The target was a PqqD family protein from Streptococcus: MKIKSGYMLNKLGNQFVVVAIGDRSKEFQGMIKLNESASFLWKRLEEEMKQDQLVAALQAEYELSEEVARRDVEAFLAILSQQGILAE

The starting design was a 69-residue minibinder: NNLKFSSEAKKLLEIFLSPLPDGAKEKFLRIIEKKNFSDEKLIKILKKVEKKFESDDIEPFRVEEIFEQ

The site lay along an exposed strand of the target. Binder Glu59, Phe61 and Val63 paired backbone to backbone with target Lys33, Met31 and Gln29, respectively. Binder Pro19 and Phe53 covered a hydrophobic patch formed by target Leu12, Val17 and Met31, while binder Ile58 lay against the target's helices. No binder was made or assayed, so all structures and outcomes are predictions. Each round modified the best design so far, termed the template.

In round 1, with K27Y introduced, predicted affinity rose. Binder Lys27 had hydrogen-bonded to target Gln29, whereas the tyrosine lay against both Gln29 and Gly30, where the absence of a side chain may accommodate a flat ring. The pose also shifted, bringing binder Phe16 and Phe28 onto target Met31. The strand pairing slid by two residues, so that binder Phe61 faced target Lys33 and binder Val63 faced target Met31. This variant became the template.

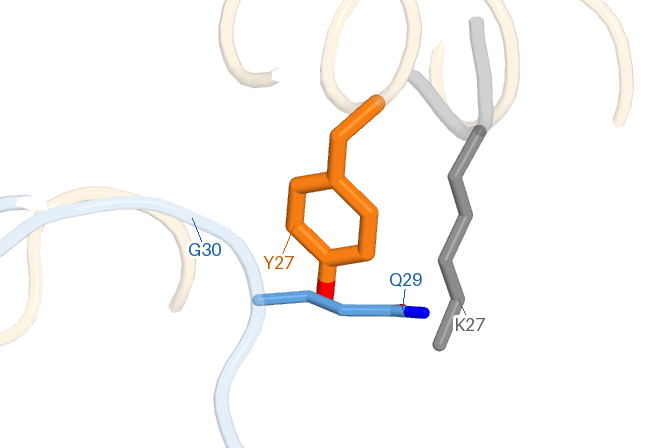
K27Y beside target Gln29 and Gly30, with the old side chain gray, the new one orange and target residues blue. Only one of the repeated predictions is pictured each time, with dashes for its possible hydrogen bonds; the description keeps to bonds found in a majority of the models.

In round 2, E59I sharply reduced predicted binding and was discarded. Binder Glu59 had rested on target Ala75 and Ile79, but the isoleucine paired with target Lys33, as in the starting register. The move pulled binder Tyr27 off target Gly30 and binder Phe28 off target Met31, losses that may have outweighed the new contacts.

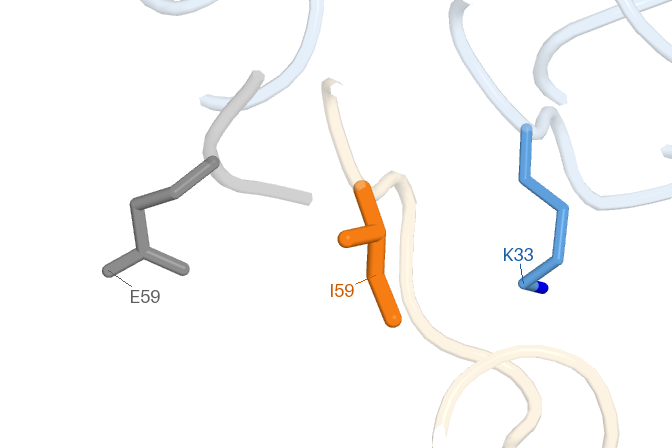
E59I near target Lys33, with the old binder superposed on the new pose.

In round 3, I15L+A24N+D56N left computed affinity about the same, and the template was retained. Binder Asn24 reached target Val19 and hydrogen-bonded to the backbone of Gln29 and Gly30, but losses elsewhere, including binder Pro21 against target Val19, may have offset this. Binder position 15 made no lasting contact, and position 56 kept its backbone hydrogen bond to target Asn35.

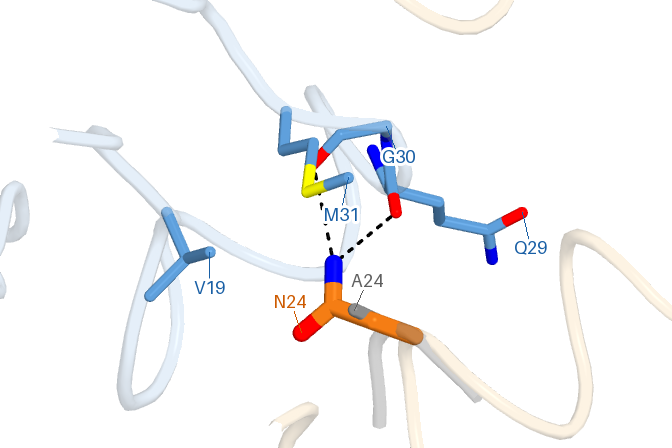
A24N with target Val19, Gln29, Gly30 and Met31.

For F28H+E59D+R62K, in round 4, the prediction was a steep decline from the template. The variant could not be placed reliably and was dropped. In the template, binder Phe28 covered target Gly30 and Met31, and binder Arg62 hydrogen-bonded to target Gln29 and Gln83. Lysine may not reproduce that bridge, although the more polar ring at 28 or the shorter acid at 59 could equally have been responsible.

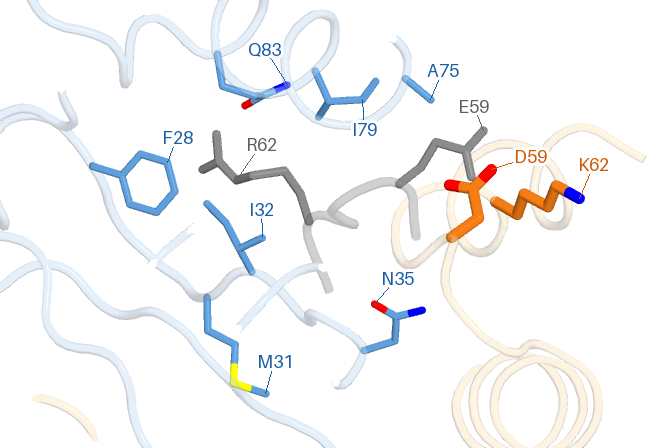
R62K and E59D, overlaid on the earlier pose, near target Phe28, Ile32, Ala75, Ile79 and Gln83.

With F53M introduced in round 5, predicted affinity held steady, and the template stood. Binder Phe53 had touched target Leu12, Gln15, Val17, Met31 and Lys33, of which methionine retained Val17 and Lys33. A flexible hydrophobic chain was apparently an adequate replacement for the ring.

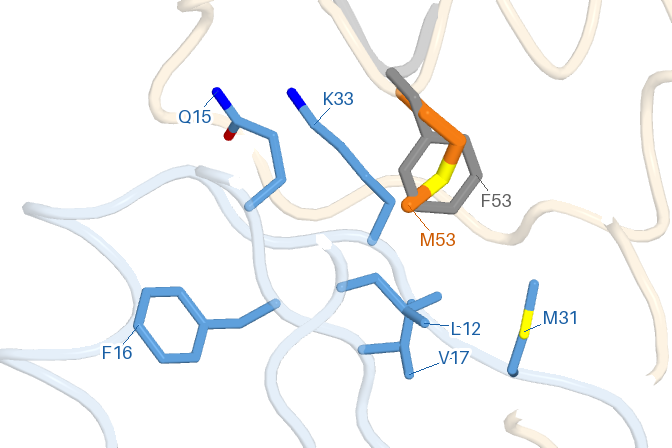
F53M against target Leu12, Gln15, Val17, Met31 and Lys33.

In round 6, Y27A+K52R+F53L greatly weakened modelled binding and was rejected. Alanine at binder position 27 gave up the contacts with target Gln29 and Gly30, and binder Leu53 reached only target Leu12 and Lys33. Binder position 52 grazed target Lys33 before and after. Loss of either aromatic ring could have contributed.

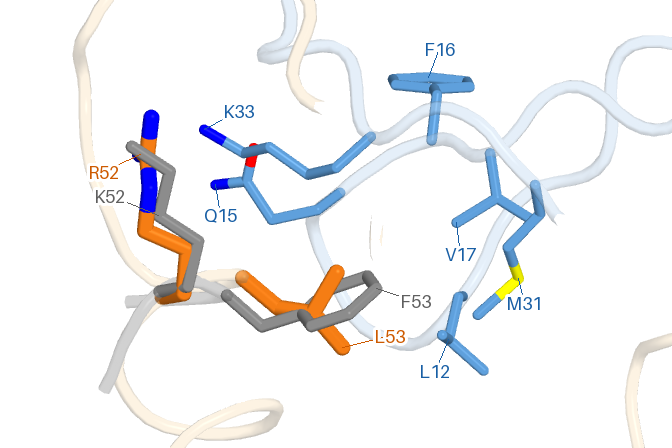
F53L and K52R near target Leu12, Val17 and Lys33.

In round 7, I58A+F61Q+V63M was predicted to lower affinity severely, gave no dependable pose and was set aside. Binder Ile58 had contacted target Ala38 and Asp72, while binder Phe61 and Val63 supplied the strand pairing. Backbone hydrogen bonds need no particular side chain, but replacing residues that favor an extended chain may have destabilized this segment.

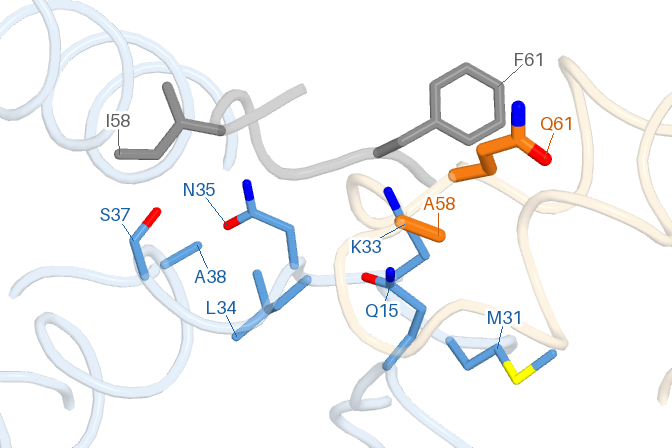
I58A and F61Q, overlaid on the earlier pose, near target Met31, Lys33 and Ala38.

The computed result for K52E+F53S+R62S, in round 8, was a large drop from the template, which was kept. No binding mode was well defined. The serines probably could neither cover the hydrophobic patch as binder Phe53 had, nor reach target Phe28, Ile32 and Gln83 as binder Arg62 had. The effect of the charge reversal at 52 was not separable.

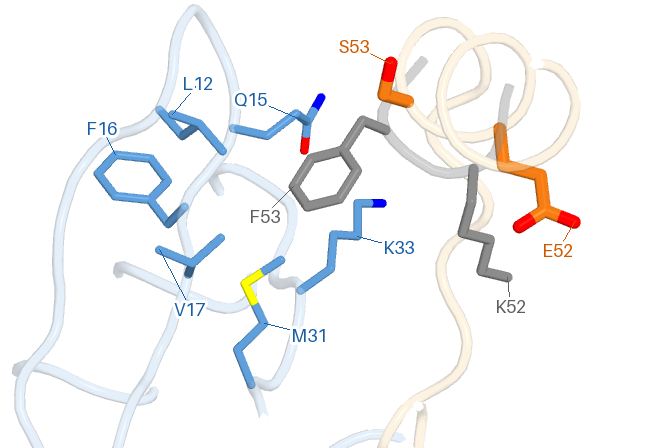
F53S and K52E, overlaid on the earlier pose, near target Leu12, Val17, Met31 and Lys33.

With L20F introduced in round 9, predicted affinity fell, so the template stayed. The larger side chain extended from target Met31 to Val19 and Gly30, and the pose shifted. Binder Pro19 gained target Asn10 and Val17 but left Leu12, while binder Pro21 and Tyr27 lost target Val19 and Gly30, respectively. The ring seemed to gain its contacts at its neighbors' expense.

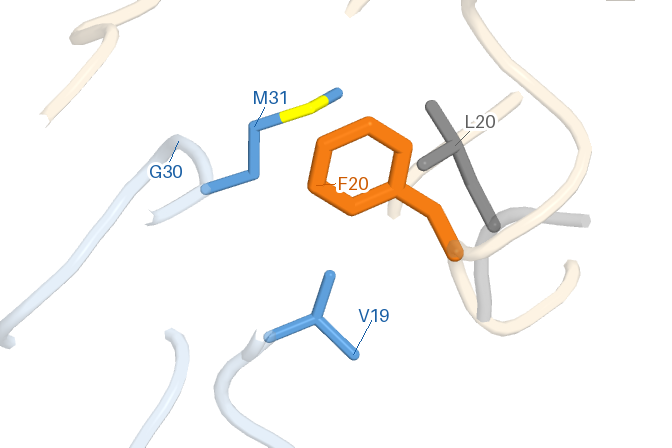
L20F near target Val19, Gly30 and Met31, with the old binder superposed on the new pose.

In round 10, F16V+I58T+P60N strongly reduced predicted binding, left the pose uncertain and was discarded. Binder Pro60 had sat among target Leu34, Phe76, Ile79 and Leu80, a nonpolar setting likely to disfavor asparagine. Shortening binder Phe16 over target Met31 and making binder position 58 more polar may have added to the cost.

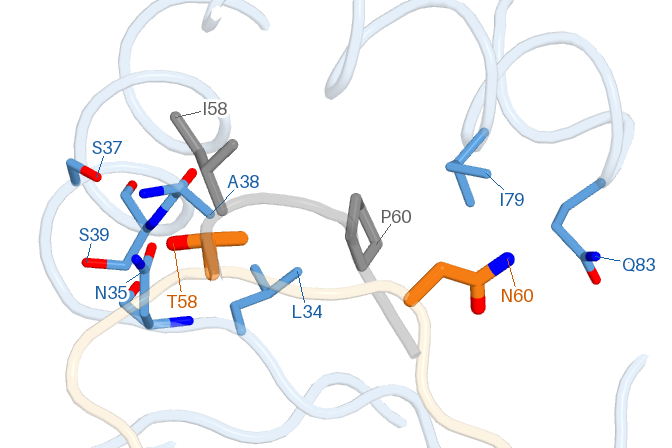
I58T and P60N, overlaid on the earlier pose, near target Leu34, Ala38 and Ile79.

In round 11, Y27V lowered computed affinity markedly and was rejected. No trustworthy pose emerged. Valine is short and poorly suited to helices, so it may have failed to reach target Gln29 and Gly30, unsettled the binder's second helix, or both.

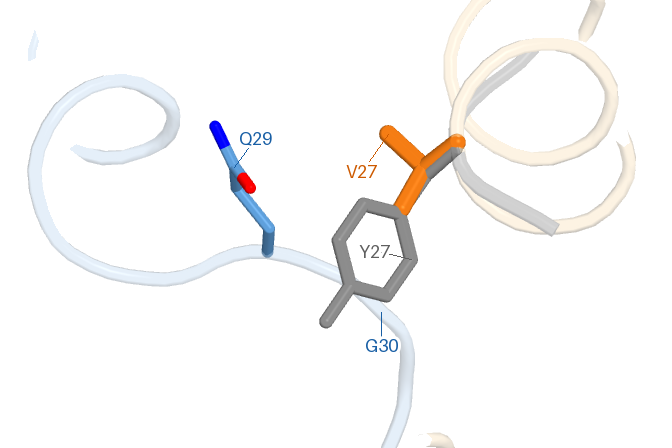
Y27V, overlaid on the earlier pose, beside target Gln29 and Gly30.

For F53M+D56N+V63I, in round 12, the prediction showed no real departure from the template, which was retained. Binder Met53 touched only target Lys33, and binder Asn56 preserved the backbone bond to target Asn35. Binder Ile63 stayed paired with target Met31 and also reached Lys33, possibly balancing the sparser packing at 53.

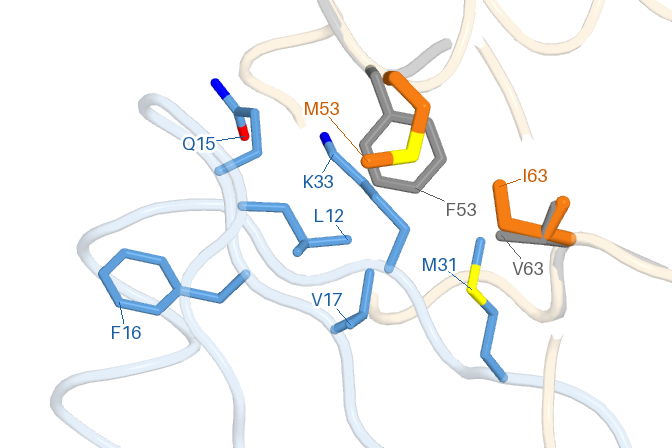
F53M and V63I near target Val17, Met31 and Lys33.

With L20F+E59I+V63I introduced in round 14's predecessor held aside for the moment, round 13 examined F28L+E59L+P60L, and predicted affinity fell steeply. The variant had no reliable pose and was dropped. All the new side chains were hydrophobic, so shape may have mattered: binder Phe28 had offered a flat ring to target Gly30 and Met31, and binder Glu59 and the rigid Pro60 had fitted against the target's helix around Ile79.

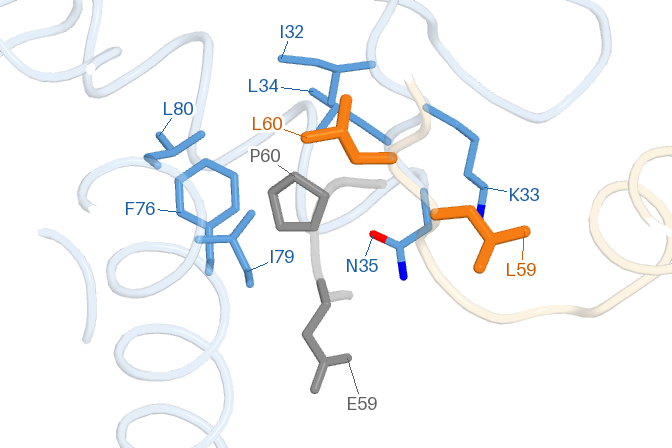
P60L and E59L, overlaid on the earlier pose, near target Leu34, Phe76, Ile79 and Leu80.

In round 14, L20F+E59I+V63I improved predicted binding and became the template. The strand returned to its starting register, with binder Ile59 paired to target Lys33 and binder Ile63 to target Gln29. Binder Phe20 covered target Val19, Gly30 and Met31, and binder Pro19 gained a backbone hydrogen bond to target Asn10, while binder Tyr27 left target Gln29 and Gly30. L20F and E59I had each been unfavorable alone, and V63I had been part of a neutral set. The substitutions therefore appeared to depend on one another, perhaps by supporting the same pose.

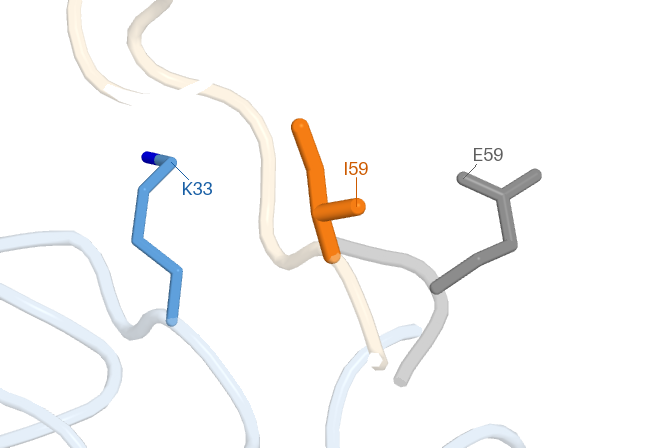
E59I beside target Lys33, with the old binder superposed on the new pose.

In round 15, I15L did not appreciably alter computed affinity and was not adopted. Leucine turned a glancing contact with target Leu12 into fuller packing, but this spot was perhaps too peripheral to matter.

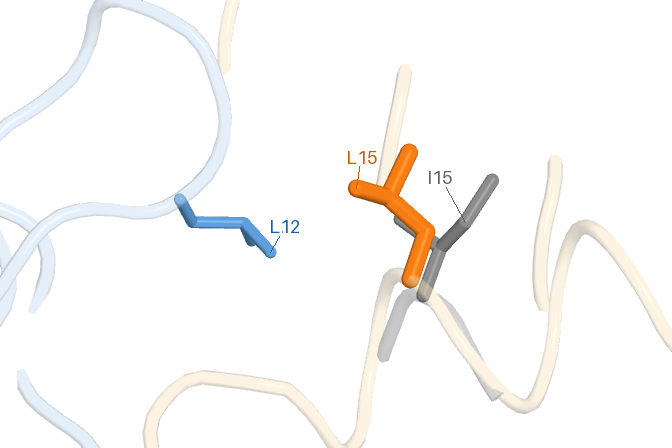
I15L beside target Leu12.

For K41R+F53M+P60V, in round 16, the prediction was an improvement, and the variant became the template. In this register binder Pro60 had touched only target Gln83, whereas valine, a hydrophobic residue suited to strands, also reached target Phe28 and Ile32. Binder Met53 kept target Leu12, Gln15 and Lys33 but lost Val17, Met31 and a backbone bond to Gln15. Binder position 41 made no persistent contact. P60V was thus the likeliest contributor, although it was not examined alone.

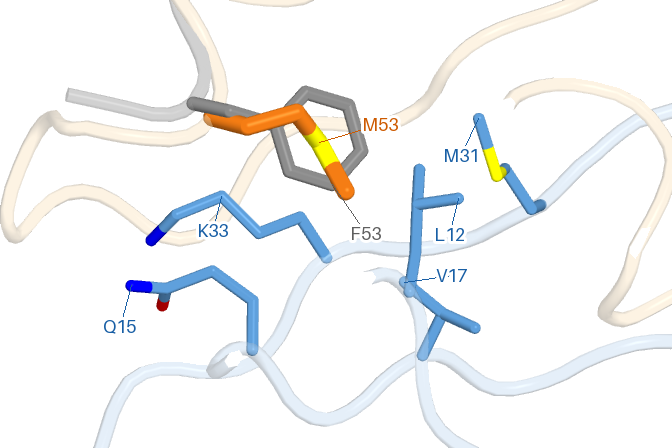
F53M with target Leu12, Gln15, Val17, Met31 and Lys33.

With F61M introduced in round 17, predicted affinity held steady, and the template was kept. Methionine preserved the backbone pairing and packing with target Met31 but lost Lys33. New contacts of binder Met53 with target Val17 and binder Ile63 with target Gln29 may have compensated.

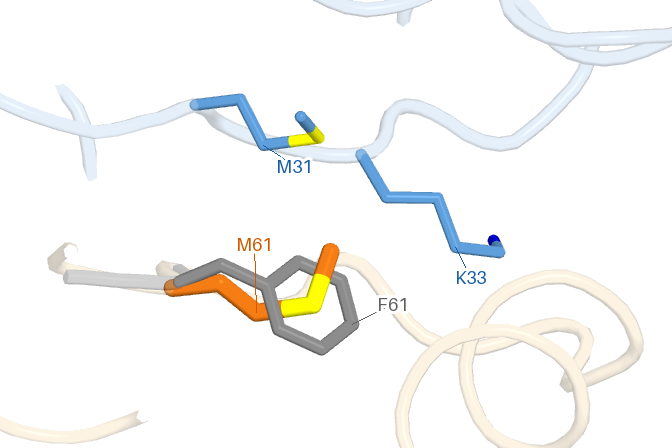
F61M beside target Met31 and Lys33.

The best design came from round 16 and carried L20F+K27Y+K41R+F53M+E59I+P60V+V63I. It was predicted to bind far better than the starting design, and its interface was modelled with confidence. Its sequence was: NNLKFSSEAKKLLEIFLSPFPDGAKEYFLRIIEKKNFSDERLIKILKKVEKKMESDDIIVFRIEEIFEQ

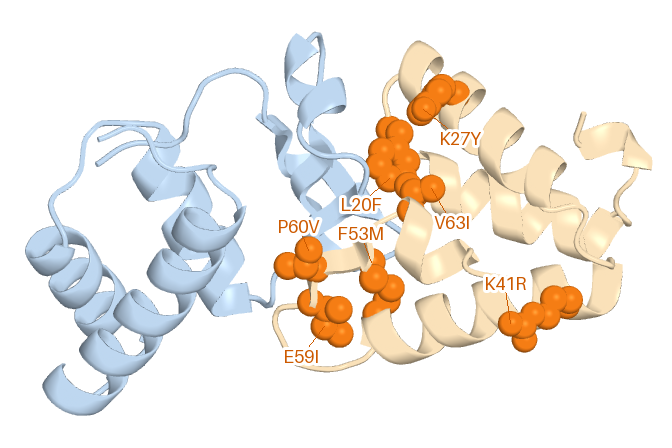
The final complex, with the target pale blue, the binder pale orange and side chains that differ from the start as orange spheres.

Overall, the predictions favored a binder that paired its backbone with target Lys33, Met31 and Gln29 and surrounded that pairing with hydrophobic packing. Binder Ile59, Phe61 and Ile63 carried the pairing, with methionine tolerated at 61. Alongside them, binder Ile58 met target Ala38 and Ile79, binder Val60 met target Phe28 and Ile32, and binder Arg62 hydrogen-bonded to target Gln83. Binder residues 55 to 57 added backbone hydrogen bonds. The target's hydrophobic patch was best covered by binder Phe16, Pro19, Phe20 and either phenylalanine or methionine at 53, although Phe20 was favored only together with Ile59 and Ile63. Tyrosine at binder position 27 helped in the intermediate pose, where valine was poorly tolerated, but lay outside the final interface. The predictions disfavored combinations that put small or polar residues at binder positions 53, 58, 60 or 61, or replaced binder Phe28 or Arg62, though none of those costs was traced to a single substitution.